# Design review: a minibinder against a Dehalococcoidia aminotransferase

The binder covered a surface of loops and adjoining helices, where phenylalanine, leucine and alanine side chains lay among charged residues and backbone groups available for hydrogen bonding. That surface belongs to an aminotransferase class I/classII large domain-containing protein from a Dehalococcoidia bacterium.

Target sequence, possibly a single domain: MMEKFRIRRKIVHEGLNSIEGIDCRLPLGAFYAFPNISGTGLTSSEFAGKAFDEYGVALLSGTAFGKYGDNYIRISFANSEDNLSLAIDRLSKMIKDLH

Starting binder, 81 residues: RPLPERYIVLIHIESKDPILRAALARARARFMPRLERLARQGPAVREEFRRALAEYEAVVRRLREERDARRAARGLEPDDQ

Computed backbone of the complex, before any changes:
Amino acid sequence: MMEKFRIRRKIVHEGLNSIEGIDCRLPLGAFYAFPNISGTGLTSSEFAGKAFDEYGVALLSGTAFGKYGDNYIRISFANSEDNLSLAIDRLSKMIKDLH
Amino acid sequence: RPLPERYIVLIHIESKDPILRAALARARARFMPRLERLARQGPAVREEFRRALAEYEAVVRRLREERDARRAARGLEPDDQ
């Protein structure tokens, strides 16, 4: 039980930090990461919109969580390991495809 | 460009504030089964999925604004938790 949460957190934390322009501090909770995506050149809304429209990942922009959320997204890791890995792969491809 | 066959939903919204946490749990129960069903159907229902996601986001935003208003009435700053 506890090991599965640790694995999911590791997948998301390490996976996000492998993506150019994304800086994700180690999540303190069991349910989500709050990566800084300002290095990608996208706003939070652009990132969330593109992930949804073109890459099949549904997430909320950071602006839903406060006025300073424009540089962040919130990513839940309350999901299966396979889904988290696939979502990370899709986001990685999204950033690579920017140029 | 081909779209993925299904969406992956990475949304879980939580709070340390007991009132907001309870309201978020109710909103999650209301919306997540529909969102997960739409996600499994994939691009064919993309516009319905987009509308459902926008509805959920609007509810979450309103609930957080209500929490912020309660905190302001107590002389506290907005809380992102």

The binder met the target mainly through its N-terminal loop and second helix. Nothing was assayed; all structures and effects on binding were computed predictions. Each trial applied replacements to the running best, initially the starting design, and only improvements were carried forward. Residues are the binder's unless assigned to the target.

## 1. His12→Ala, Ser15→Pro, Glu57→Ala

In the loop, His12 rested on target Phe31 and Ser15 had no lasting contact; Glu57, on the second helix, touched target Leu60. With these replacements, the binder was predicted to grip about as well as before. Ala12 met target Tyr32 and Ser76, while Ala57 only grazed target Leu60. Gains and losses may have cancelled.

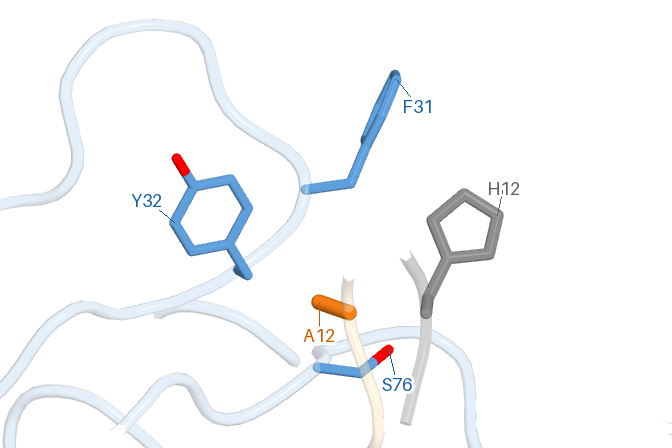
His12→Ala beside target Phe31, Tyr32 and Ser76, with the old side chain gray, the new one orange and target residues blue. Here and below, any dashes link polar atoms that lie close in one sampled model; the discussion ignores those that don't recur across predictions.

## 2. Arg6→Phe

Loop residue Arg6 hydrogen-bonded to target Asn83 and, through its backbone, to target Arg90. The predicted affinity with Arg6→Phe roughly equalled that of the running best. Phe6 kept the backbone bond and lay against target Leu86, perhaps trading a polar contact for a nonpolar one of similar worth.

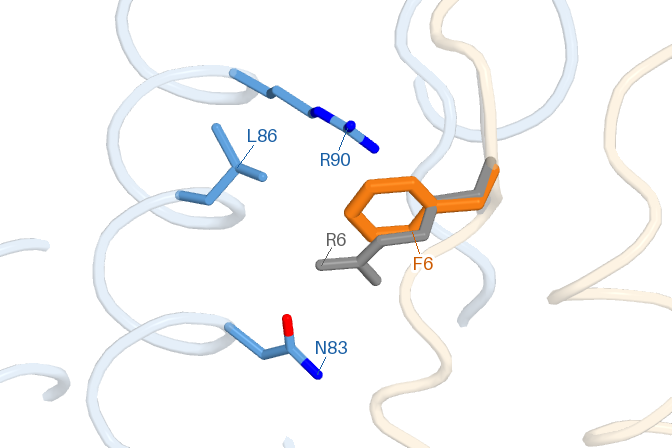
Arg6→Phe beside target Asn83, Leu86 and Arg90.

## 3. Arg50→Lys

On the second helix, Arg50 leaned on target Phe52 and formed a salt bridge with target Asp53. The sequence containing Arg50→Lys was predicted to bind more loosely. Lysine kept both interactions, but nearby Leu53 lost touch with target Phe52. Positive charge alone apparently did not substitute for arginine's longer reach and flat tip.

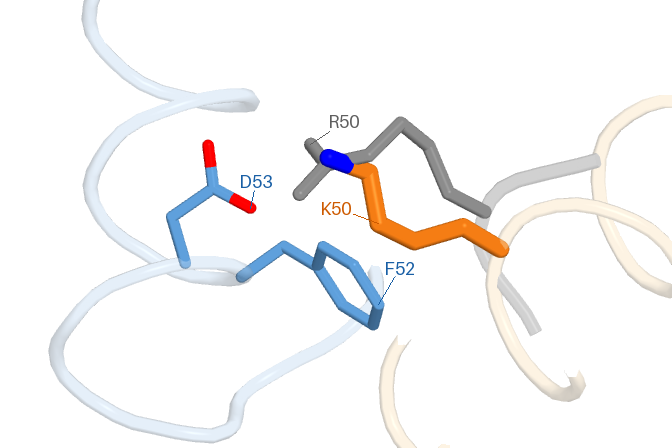
Arg50→Lys beside target Phe52 and Asp53.

## 4. Arg6→Lys, Ile11→Tyr, Arg50→Lys

Both arginines were replaced along with Ile11, which nestled against target Ala58, Leu59 and Leu60. With these three in place, the binder was expected to bind far worse. Lys6 preserved its hydrogen bonds, but Tyr11 reached only target Leu60 and Lys50 made no salt bridge. A poorly fitting ring may have compounded the cost already seen for Lys50.

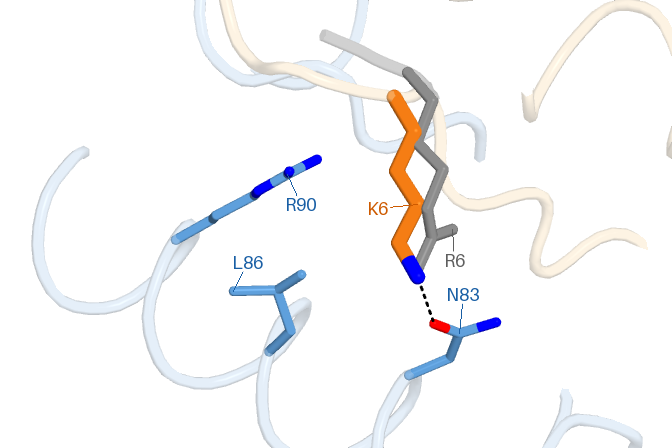
Arg6→Lys beside target Asn83, Leu86 and Arg90.

## 5. Arg1→Ser, Phe49→His

Terminal Arg1 formed a salt bridge with target Asp97, and helical Phe49 touched target Phe52. Predicted binding improved over the running best, and both replacements were carried forward. Ser1 merely brushed target Lys93, His49 stayed against target Phe52, and Pro4 gained contact with target Gly56. These contacts did not readily explain the improvement.

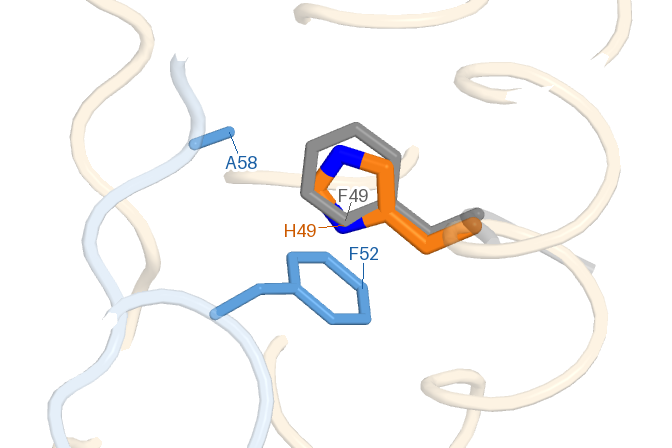
Phe49→His beside target Phe52 and Ala58.

## 6. Leu10→Gln, Arg50→Glu

Leu10 sat among target Val57, Ile75 and Ala87, its backbone hydrogen-bonded to those of target Ala58 and Ser76; Arg50 paired with target Asp53. This variant was predicted to bind far worse. It could not be placed reliably on the target. A polar amide in a hydrophobic site and an acid facing an aspartate were both plausible causes.

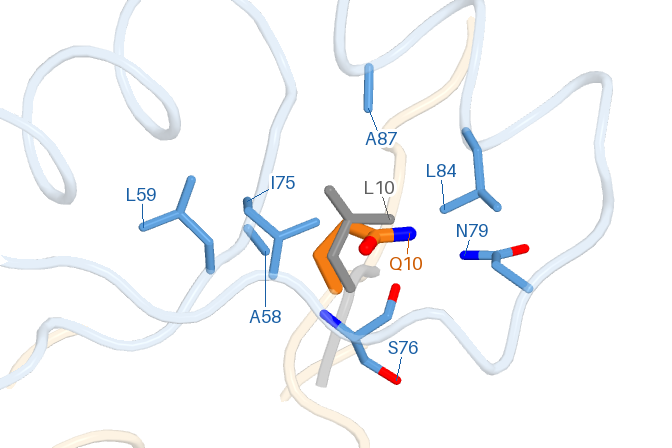
Leu10→Gln with target residues including Ala58, Ile75, Ser76 and Ala87.

## 7. Leu3→Arg, Tyr7→Ile, Glu57→Phe

Leu3 grazed target Glu54, Tyr7 lay on target Phe52 and Gly56 while hydrogen-bonding to the former's backbone, and Glu57 touched target Leu60 and Ala64. With these replacements, the modelled grip was about the same. Ile7 retained the packing, Phe57 met target Leu60, and Arg3 found no stable partner. A new salt bridge from Glu5 to target Arg90 may have helped offset contacts lost by Pro4.

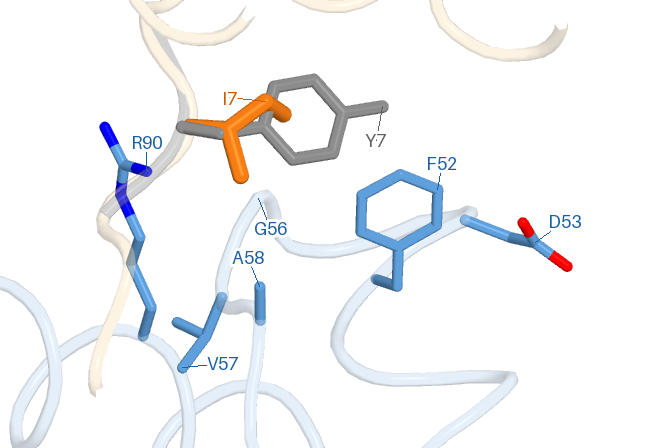
Tyr7→Ile with target residues including Phe52 and Gly56.

## 8. Val9→Lys, Leu10→Asn

Val9 hydrogen-bonded through its backbone to target Asn79, beside the hydrophobic site filled by Leu10. The affinity predicted for this pair of replacements trailed that of the running best by a wide margin. No dependable bound arrangement emerged. This echoed the earlier polar replacement of Leu10 and suggested a need for a nonpolar side chain, although neither trial isolated that position.

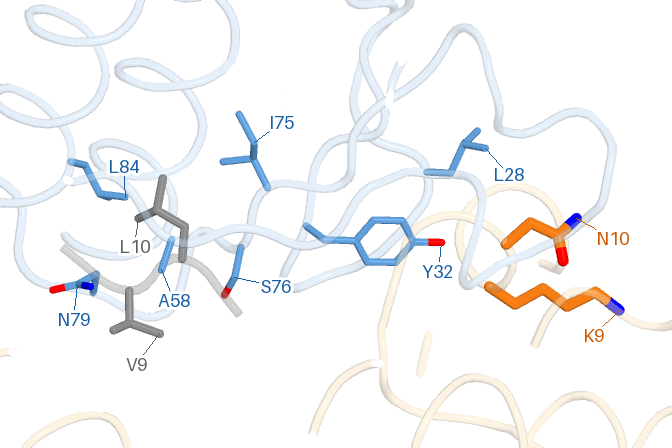
Leu10→Asn and Val9→Lys, with the variant laid onto the earlier design's pose, near target Ala58, Ile75, Ser76 and Asn79.

## 9. Arg64→Tyr

Arg64, on the second helix, touched target Phe65 and hydrogen-bonded to its backbone, with target Arg74 close by. The sequence containing Arg64→Tyr was predicted to bind more tightly and became the running best. Tyr64 stayed on target Phe65, and Val60 gained contacts with target Leu60 and Phe65. Relief of charge repulsion and better nonpolar packing probably outweighed the lost hydrogen bond.

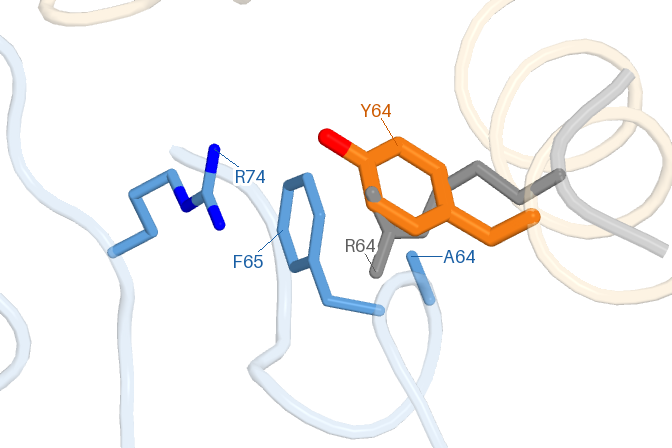
Arg64→Tyr beside target Ala64, Phe65 and Arg74.

## 10. His12→Asn

His12 now lay against target Phe31 and Ala78. With asparagine in its place, the binder was expected to bind worse. Asn12 gained a backbone hydrogen bond to target Ser76 but left target Phe31, while Ile8 and Leu10 lost contact with target Arg90 and Ala87, respectively. Since alanine had also left that ring in trial 1 without a net penalty, the looser neighbouring packing may have mattered more.

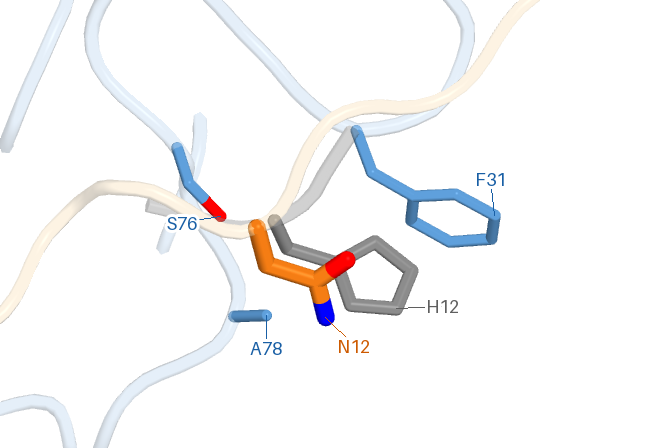
His12→Asn beside target Phe31, Ser76 and Ala78.

## 11. Leu10→Ile, Leu53→Arg

Leu10 occupied its hydrophobic site, and helical Leu53 spanned target Phe52 and Leu60. Computed binding deteriorated sharply against the running best. Ile10 kept the backbone bonds but exchanged target Ala87 for target Leu59. Arg53 hydrogen-bonded to the backbone of target Leu59, and both it and Val60 lost target Leu60. Altered branching in the loop, a charge on a nonpolar patch, or both could have been responsible.

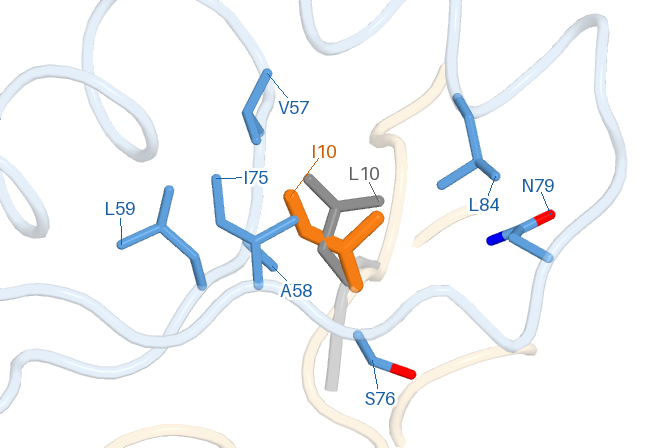
Leu10→Ile with target residues including Val57, Leu59 and Ile75.

## 12. Arg6→Asn, Tyr64→Glu

Arg6 hydrogen-bonded to target Asn83 and Arg90, while Tyr64 rested on target Phe65. This variant was predicted to bind worse. Glu64 formed a salt bridge with target Arg74, but Asn6 lost the bond to target Asn83, and Leu10 and Ile13 shed nonpolar contacts. The new charge pair apparently could not cover those losses.

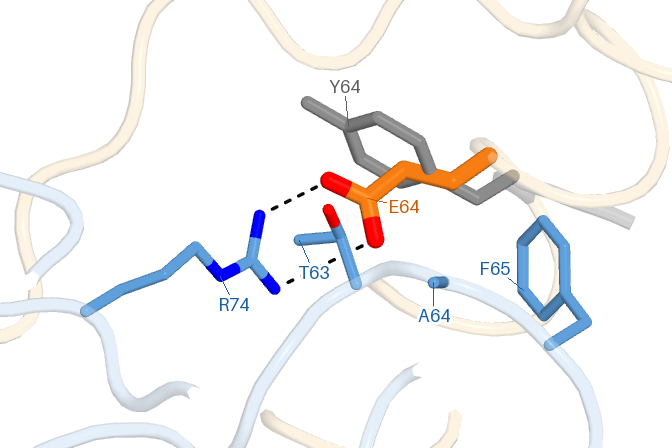
Tyr64→Glu beside target Thr63, Ala64, Phe65 and Arg74.

## 13. Ile8→Val

Ile8 paired its backbone with target Gly56 and Ala58 and lay along the target helix bearing Asn83, Leu86, Ala87 and Arg90. With Ile8→Val, the predicted grip was about the same, so isoleucine stayed. Valine lost only the contact with target Arg90, suggesting that a smaller branched hydrophobe sufficed.

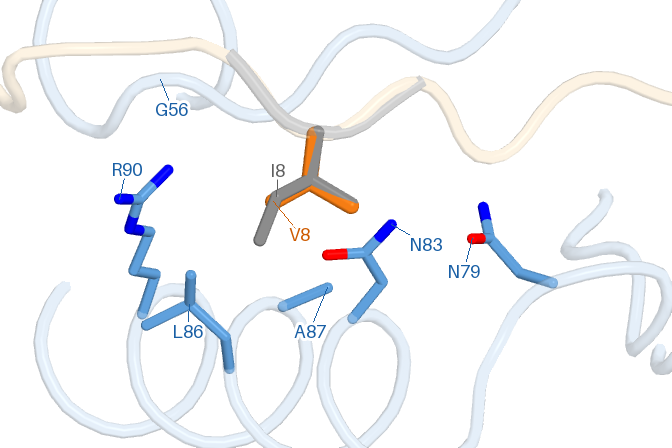
Ile8→Val with target residues including Asn83, Leu86, Ala87 and Arg90.

## 14. Pro4→Glu, Tyr7→Ile, Ile8→Thr

Pro4 touched target Tyr55, Gly56 and Arg90, Tyr7 lay on target Phe52 and Gly56, and Ile8 lined the target helix. The affinity computed for these replacements trailed that of the running best. Glu4 made no lasting contact, Ile7 packed as in trial 7, and Thr8 kept its backbone bonds but lost target Leu86 and Arg90. Reduced nonpolar coverage at positions 4 and 8 was a likely cause.

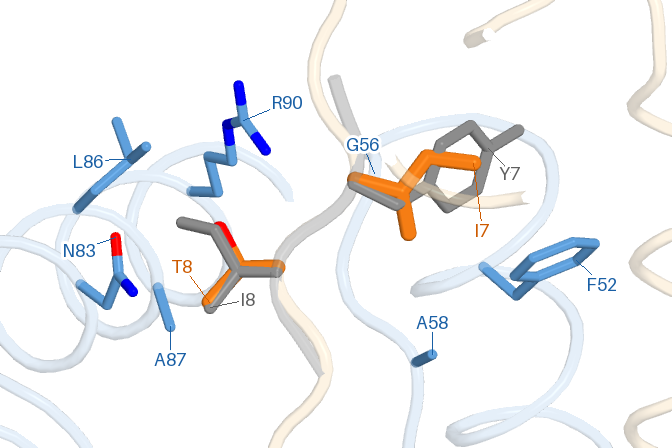
Ile8→Thr and Tyr7→Ile with target residues including Phe52, Gly56, Leu86 and Arg90.

## 15. Val60→Tyr, Tyr64→Leu, Gln81→Leu

Val60 touched target Leu60 and shared target Phe65 with Tyr64; terminal Gln81 hydrogen-bonded to target Tyr32. The sequence containing these replacements was predicted to bind far more loosely. Tyr60 found no steady partner, Leu64 remained on target Phe65, and Leu81 only skimmed target Tyr32 and Arg74. Tyrosine may have been too bulky at position 60, though its effect could not be separated from the others.

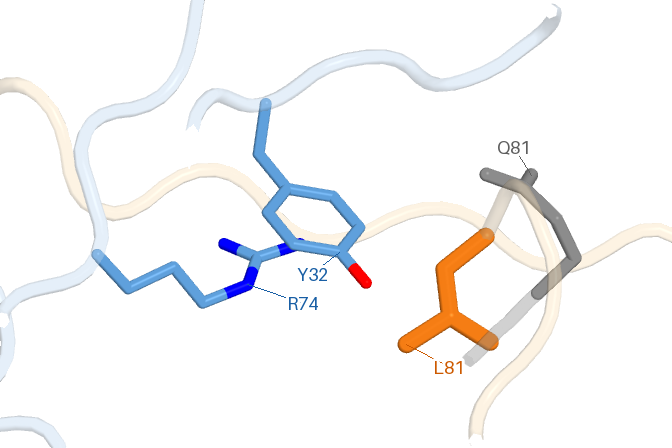
Gln81→Leu beside target Tyr32 and Arg74, with the old binder laid onto the new pose.

## 16. His12→Ala, Ile13→Val, Tyr56→Phe

His12 touched target Phe31 and Ala78, Ile13 touched target Phe65, and helical Tyr56 had no persistent contact. With these replacements in place, the binder was expected to bind better, and all were kept. Ala12 met target Tyr32 and Ser76, Val13 held target Phe65, Phe56 reached target Leu60, and Glu57 gained a hydrogen bond to the backbone of target Ser61. Removing the hydroxyl may have let the ring settle against leucine, but no replacement was tested alone.

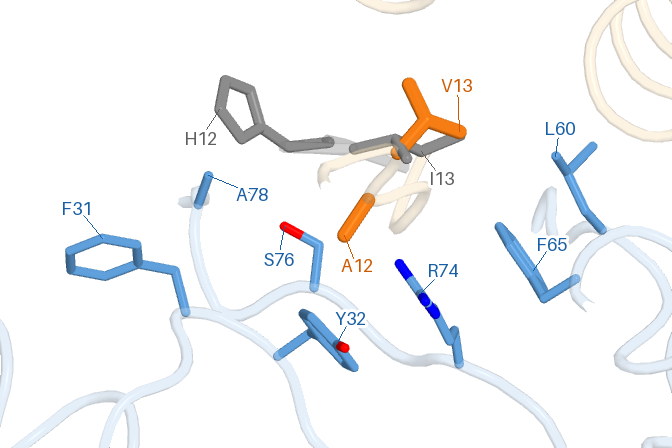
His12→Ala and Ile13→Val with target residues including Phe31, Tyr32, Phe65 and Ser76.

## The resulting design

The overall best came from trial 16 and carried Arg1→Ser, His12→Ala, Ile13→Val, Phe49→His, Tyr56→Phe and Arg64→Tyr. It was predicted to bind far better than the starting design, with a confidently modelled interface.

Final sequence: SPLPERYIVLIAVESKDPILRAALARARARFMPRLERLARQGPAVREEHRRALAEFEAVVRRLYEERDARRAARGLEPDDQ

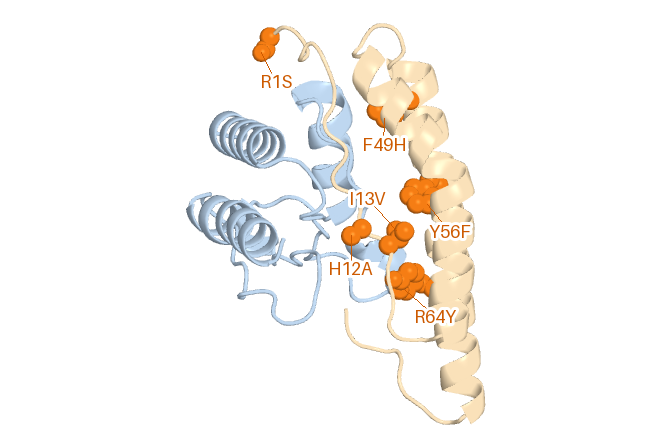
The whole final complex, with the target pale blue, the binder pale orange and side chains that differ from the start as orange spheres.

## What this target wants from a binder

The predictions favored a loop that paired its backbone with target Gly56, Ala58 and Ser76 and presented aliphatic side chains: isoleucine or valine at position 8, leucine at 10 and isoleucine at 11. Position 6 accepted arginine or phenylalanine, and position 12 accepted alanine in combination with other replacements.

On the second helix, they favored Arg50 opposite target Asp53, with Leu53, Phe56, Val60 and Tyr64 covering the target's Phe52, Leu60 and Phe65. Near target Arg74, tyrosine was preferred to another arginine.

The predictions argued directly against Lys50 and Asn12. From combined replacements, and so less certainly, they also discouraged polar residues at positions 8 and 10, glutamate at 50, arginine at 53, and tyrosine at 11 or 60. An added salt bridge or hydrogen bond was no assurance of better predicted binding when nonpolar packing was lost alongside it.